Client: The target is a bacterial DUF1844 domain-containing protein: MSESSTNKDCATKAQDTDKAAEKNSCQLPEITFSTFILSLASSTLVQLGEVPNPVSGVIEPNPELAKHAIDTLAMLEEKTRKGLDENEKQMLHSLLYELKMKYVCLCDKLNNA

The starting minibinder is: PSMARQLVNFHRGIAKGAPHESVPFLDIQIGALSYWIKRFKDTSEAAEMKELRRQFRAARKAREREDAAQ

This is the structural model for those sequences.
């Protein structure tokens, strides 16, 4: 049957072509610029109040931390301008646009309270 | 690849390691997927993200039981 992917994906053993390597025989995703940026974006959504805070379990917007995270991504865009391929550039630009729009909306809501 | 396709690929990669992740980390991914599913509704990518979210929820439940046993 086709349940073959359940045990083998992260059973942490089937993938060791080398030697029963350590615990990192799980199929972790390759670290790339895009995966790093997407990880930061996920955390930023928490600060924007779009994702529940994982510690408290509730929505807790933090506009100062959200701005810091967005500024970090903008700094990375500027510093990597020459090193990114077109897909990476478009991804980061689109993420920044999305997050900045949500930041403006968040600030609007808080100012009109 | 489009932004939506990259989001699917990103979360699919994370899902492979989900049994080793903490409950707070899994909760961030579940919440982020919910956000992107709504953002890209009516696409095949959103449907794939819904399936990934189900996988993260299962991993979260299993991890929660393990943590409670400590």
């Amino acid at each position: 049957m086709s349940e073959s992917s359940t045990n083998k994906d992260c059973a942490t053993k089937a993938q060791d072509t080398d030697k029963a390597a350590e615990k990192n025989s799980c199929q972790l995703p390759e670290i790339t610029f895009s995966t790093f940026i997407l990880s930061l974006a996920s955390s930023t959504l928490v600060q924007l109040g779009e994702v529940p805070n994982p510690v408290s379990g509730v929505i807790e917007p933090n506009p100062e931390l959200a701005k810091h995270a967005i500024d970090t991504l903008a700094m990375l865009e500027e510093k990597t301008r020459k090193g990114l391929d077109e897909n990476e550039k478009q991804m980061l630009h689109s993420l920044l646009y999305e997050l900045k729009m949500k930041y403006v909306c968040l600030c609007d809501k808080l100012n009109n309270a | 690849p489009s932004m939506a396709r990259q989001l699917v690929n990103f979360h699919r990669g994370i899902a492979k390691g989900a049994p080793h992740e903490s409950v707070p980390f899994l909760d961030i991914q579940i919440g982020a997927l919910s956000y992107w599913i709504k953002r890209f509704k009516d696409t095949s990518e959103a449907a794939e993200m819904k399936e990934l979210r189900r996988q993260f929820r299962a991993a979260r439940k299993a991890r929660e039981r393990e943590d409670a046993a400590q």

Consultant: All structures and binding effects here are computed predictions, not laboratory measurements.

Client: The first step changes binder Asp27 to Phe and Trp36 to Pro. Asp27 grazes target Pro54, while Trp36 rests against target Leu45, Leu95 and Glu98. What happens?

Consultant: Computed binding goes down sharply, and no reliable complex is predicted. Proline probably disturbs the binder's second helix while removing a broad contact surface, though Phe27 may contribute too. The starting design remains the baseline.

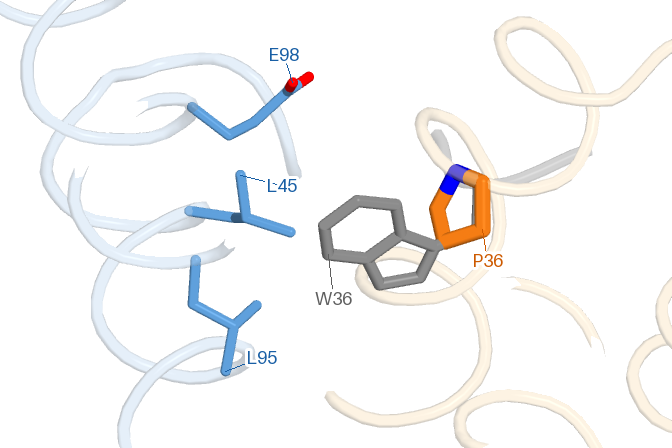
Trp36 to Pro, overlaid on the earlier pose, with the old side chain gray, the new one orange and target Leu45, Leu95 and Glu98 blue. These views use one predicted model apiece and draw its polar contacts as dashes; the description keeps to bonds found in a majority of the models.

Client: What about Gly17 to Leu, in the binder's first helix? The glycine just brushes target Gln27.

Consultant: It is far inferior by the score. Leucine reaches target Pro29, but that contact does not explain the loss.

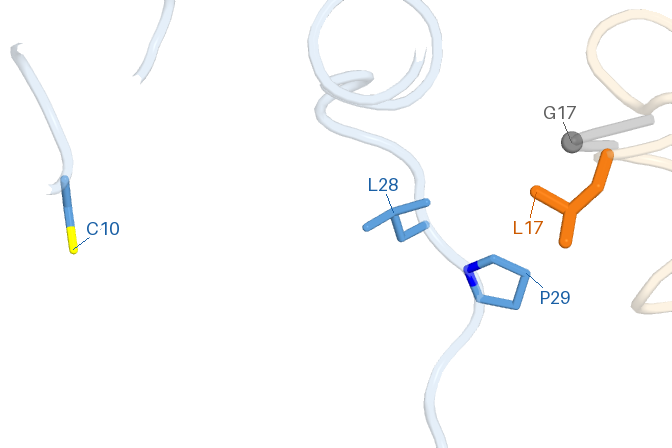
Gly17 to Leu, with target Cys10, Leu28 and Pro29.

Client: And Tyr35 to His with Trp36 to His? Tyr35 lies against target Leu45, Glu50 and Lys102 and hydrogen-bonds to Glu98, beside the tryptophan's patch.

Consultant: Computed binding drops steeply, leaving no dependable pose. The smaller, more polar rings probably cover the target's leucines poorly.

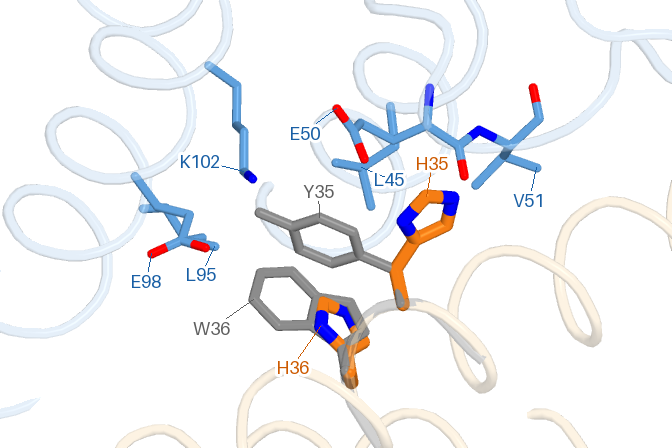
Tyr35 to His and Trp36 to His, overlaid on the earlier pose, with target Leu45, Leu95 and Glu98.

Client: Binder Phe10 sits against target Thr35 and Leu38. How does Phe10 to Tyr fare?

Consultant: It is superior by the score and becomes the baseline. The ring keeps both contacts and adds target Ser39, so a hydroxyl may suit this partly polar stretch of helix.

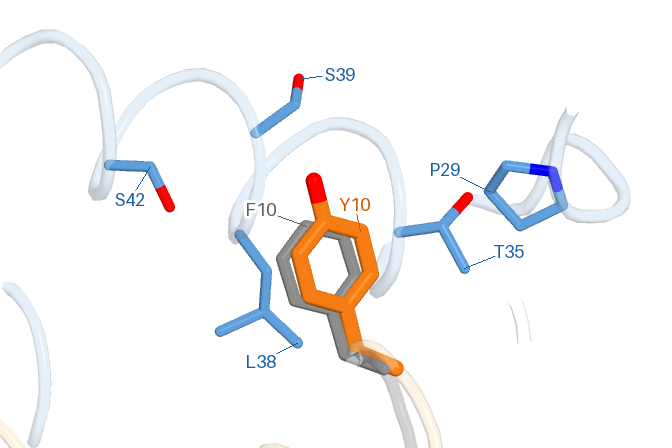
Phe10 to Tyr, with target Thr35, Leu38 and Ser39.

Client: Next come Ile28 to Leu and Gly31 to Ile, in the second helix. Ile28 touches target Pro54, and Gly31 scarcely meets target Val51.

Consultant: The pair is far inferior by the score, with no trustworthy placement. A branched side chain at 31 may crowd the target's loop where glycine leaves room.

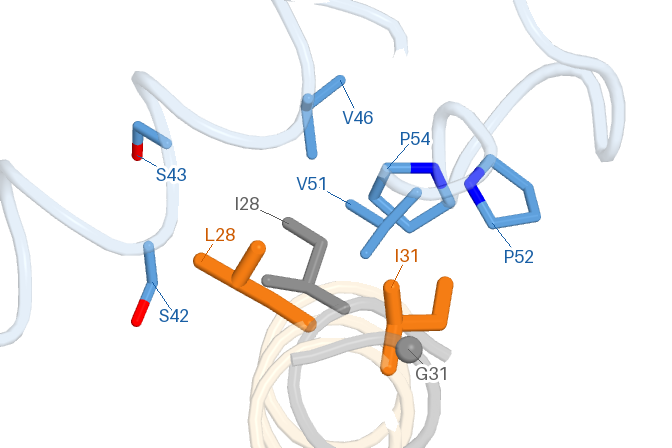
Ile28 to Leu and Gly31 to Ile, with target Val51, Pro52 and Pro54.

Client: Suppose Ile28 to Leu comes with Gly17 to Tyr, replacing the residues by target Pro54 and Gln27, respectively?

Consultant: Computed binding goes up, and both changes join the baseline. Tyr17 lies along target Gln27, Leu28 and Pro29. Binder Leu28 touches target Ser42 and Pro54, and binder Pro24 also meets that proline. Broader loop coverage may help, though neither change earns separate credit. This also points to Ile31 as the previous step's likely problem.

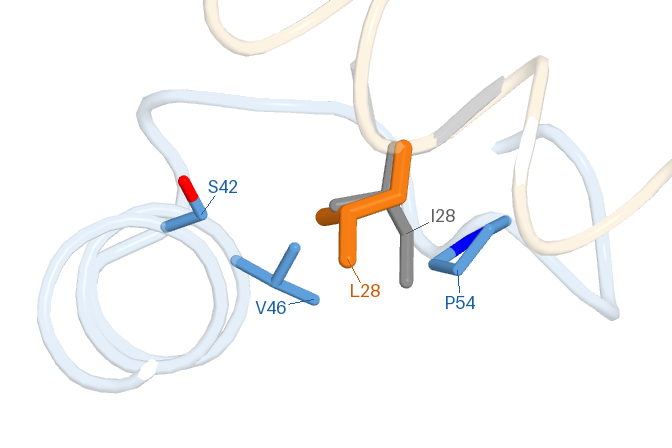
Ile28 to Leu, with target Ser42, Val46 and Pro54.

Client: How about Leu7 to Ile, Asp27 to Ser and Ala32 to Val? Leu7 contacts target Leu38, Asp27 now rests on target Pro54, and Ala32 skims target Ser42 and Val51.

Consultant: This set is superior by the score, so all three carry forward. Ile7 and Ser27 keep the same partners, while Val32 settles against Ser42 and Val51. Binder Pro24 gains target Val55, and binder Leu28 loses Ser42. Valine plausibly fills a small gap, but its share is not isolated.

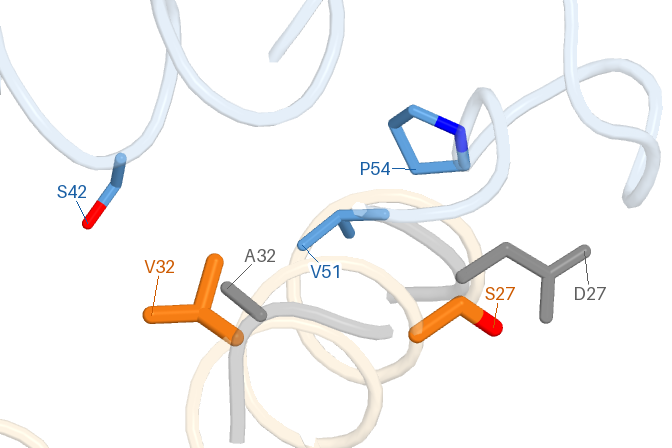
Ala32 to Val and Asp27 to Ser, with target Ser42, Val51 and Pro54.

Client: Now Gln6 to Val, Ile7 to Glu and Trp36 to Phe. Gln6 hydrogen-bonds to target Ser34 and touches Met91, Ile7 meets target Leu38, and Trp36 covers target Leu45 and Leu95.

Consultant: Computed binding goes far down. Val6 loses the hydrogen bond, Phe36 misses Leu95, and Glu7 puts a charge against nonpolar Leu38. Any of these could be costly.

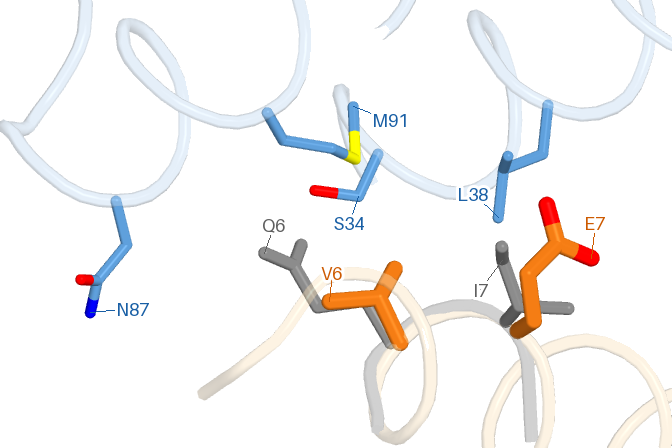
Gln6 to Val and Ile7 to Glu, with target Ser34, Leu38 and Met91.

Client: What does reverting Tyr10 to Phe do? The tyrosine contacts target Thr35, Leu38 and Ser39.

Consultant: The score is about level, and the baseline keeps tyrosine. Phenylalanine now reaches the same residues, suggesting that the hydroxyl matters little in this version of the binder.

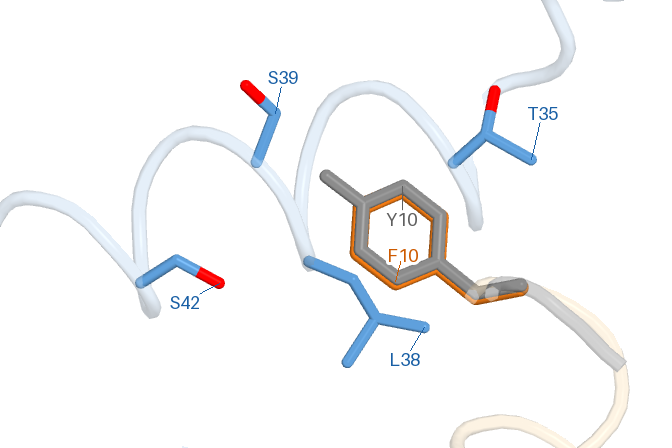
Tyr10 to Phe, with target Thr35, Leu38 and Ser39.

Client: And Ile7 to Phe with Tyr10 to His, where both old residues lean on target Leu38?

Consultant: By the score, that is much inferior. Phe7 adds target Leu95, while His10 loses target Ser39. Position 7 may be too tight for a ring, or histidine too polar for Leu38.

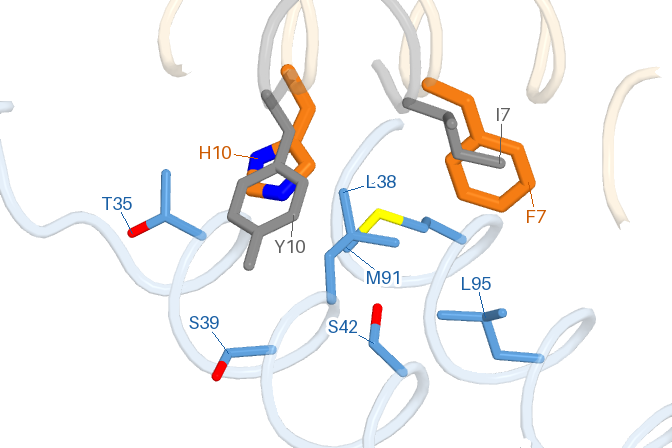
Tyr10 to His and Ile7 to Phe, with target Leu38, Ser39 and Leu95.

Client: Consider binder Glu21 to Gly, Ser27 to Thr and Leu28 to Tyr. Glu21, in a loop, has no lasting target contact, and the other two touch target Pro54.

Consultant: Computed binding goes down. The binder shifts, with Thr27 meeting target Pro52 and Tyr28 meeting target Val46, Val51 and Pro54. Binder Phe25 gains a backbone hydrogen bond to Pro54, but binder Pro1 and Trp36 lose target Asn87 and Leu45, respectively. The new loop contacts may come at the expense of fit elsewhere.

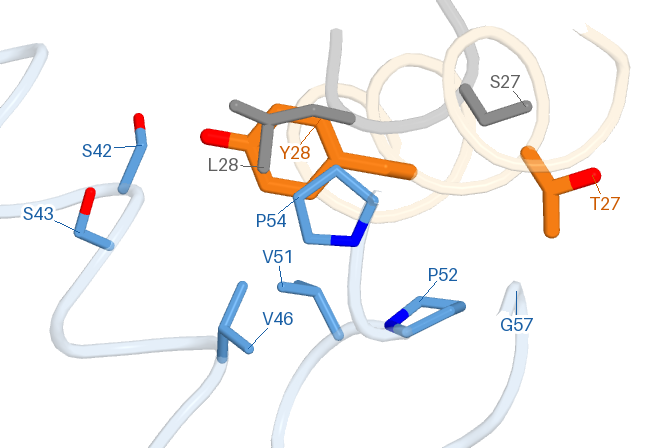
Leu28 to Tyr and Ser27 to Thr, with target Val46, Val51, Pro52 and Pro54.

Client: What of Ile7 to Leu, Tyr35 to Val and Arg63 to Lys? Ile7 touches target Leu38, Tyr35 engages target Leu45, Glu50, Glu98 and Lys102, and Arg63, in the third helix, has no steady target partner.

Consultant: Computed binding is essentially unchanged, and the baseline stands. Leu7 only grazes the target, and Val35 keeps just Leu45 and Glu50. Binder Tyr10 loses target Ser39, binder Val32 trades target Val51 for Leu45, and binder Met3 gains target Glu98. The gains may offset the losses.

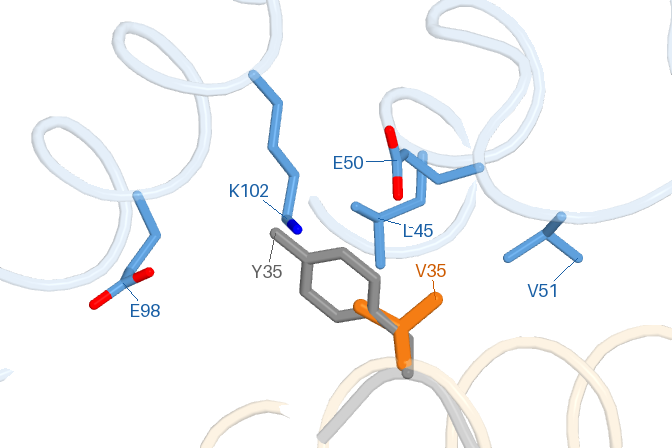
Tyr35 to Val, with target Leu45, Glu50, Glu98 and Lys102.

Client: Binder Tyr17 lies on target Leu28 and Pro29. What follows from Tyr17 to Gly?

Consultant: The score hardly moves, and tyrosine stays. Glycine merely brushes target Gln27, so the ring's contacts appear dispensable here.

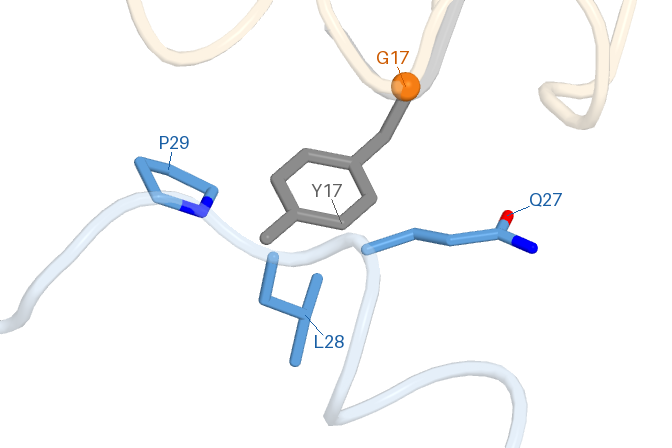
Tyr17 to Gly, with target Gln27, Leu28 and Pro29.

Client: Take Gly31 to Tyr with Tyr35 to Glu. Gly31 sits lightly by target Val51, and Tyr35 spans target Leu45, Glu50, Glu98 and Lys102.

Consultant: Computed binding falls a long way, and no convincing complex emerges. Tyr31 may crowd the loop, and Glu35 may be repelled by the target's glutamates.

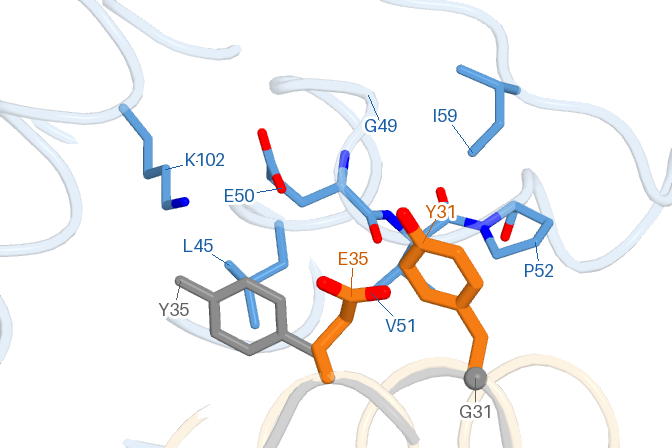
Tyr35 to Glu and Gly31 to Tyr, overlaid on the earlier pose, with target Leu45, Glu50, Val51 and Lys102.

Client: How do Ser22 to His, Gly31 to Leu and Val32 to Tyr compare? Loop residue Ser22 has no stable target contact, Gly31 skims target Val51, and Val32 touches target Ser42 and Val51.

Consultant: They are far inferior by the score. His22 stays unengaged, Leu31 meets target Val51, Pro52 and Pro54, and Tyr32 hydrogen-bonds to the backbone of target Ser42 and Ser43. But the binder moves, and its Tyr10, Pro24 and Ser27 lose target Ser39, Val55 and Pro54, respectively. The added bulk probably pushes it out of place.

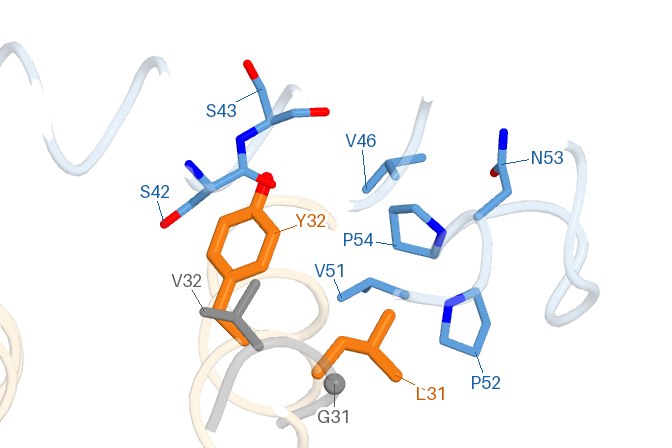
Val32 to Tyr and Gly31 to Leu, with target Ser42, Ser43, Val51 and Pro54.

Client: And Ser27 to Lys, where the serine touches target Pro54?

Consultant: Computed binding holds about steady, so serine remains. Lysine keeps that contact, though binder Pro24 loses target Val55. The position seems to have room for a long, flexible side chain.

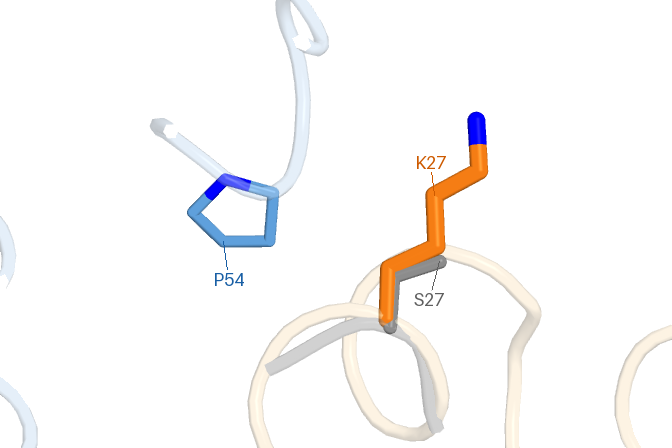
Ser27 to Lys, with target Pro54.

Client: Which design comes out best overall?

Consultant: The baseline carrying Leu7 to Ile, Phe10 to Tyr, Gly17 to Tyr, Asp27 to Ser, Ile28 to Leu and Ala32 to Val. It is far superior to the start by the score, with a confidently predicted interface: PSMARQIVNYHRGIAKYAPHESVPFLSLQIGVLSYWIKRFKDTSEAAEMKELRRQFRAARKAREREDAAQ

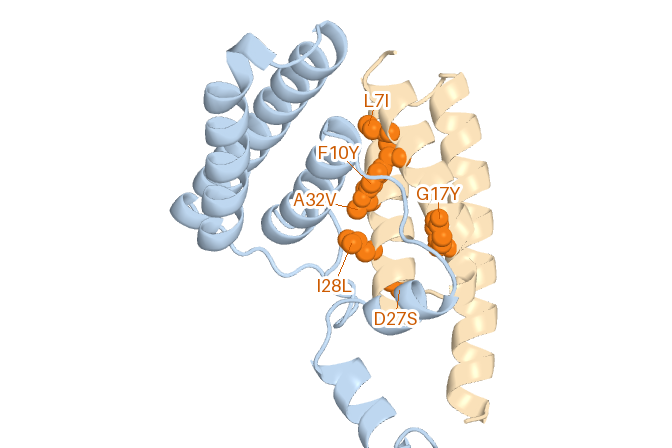
The final complex, with the target pale blue, the binder pale orange and side chains differing from the start as orange spheres.

Client: So what does this target want from a binder?

Consultant: The predictions favor nonpolar cover for its helical leucines: isoleucine or leucine at binder position 7 and tyrosine or phenylalanine at 10 by target Leu38, and Trp36 across target Leu45 and Leu95. Toward the target's Val51 to Val55 loop, they favor modest sizes, with Leu28, Gly31 and Val32 in the binder. The best model also links binder Gln6 to target Ser34, and binder Tyr35 and Arg39 to target Glu98, though no step isolates those polar bonds.

Position 17 accepts tyrosine or glycine, 27 accepts serine or lysine, and 35 tolerates valine in one combination. The predictions disfavor leucine at 17 and, judging from combined changes, bulk at 31, large rings at 7, 28 or 32, glutamate at 7 or 35, histidine at 10 or 35, and replacing Trp36. They favor filling small gaps over adding contacts that displace the binder.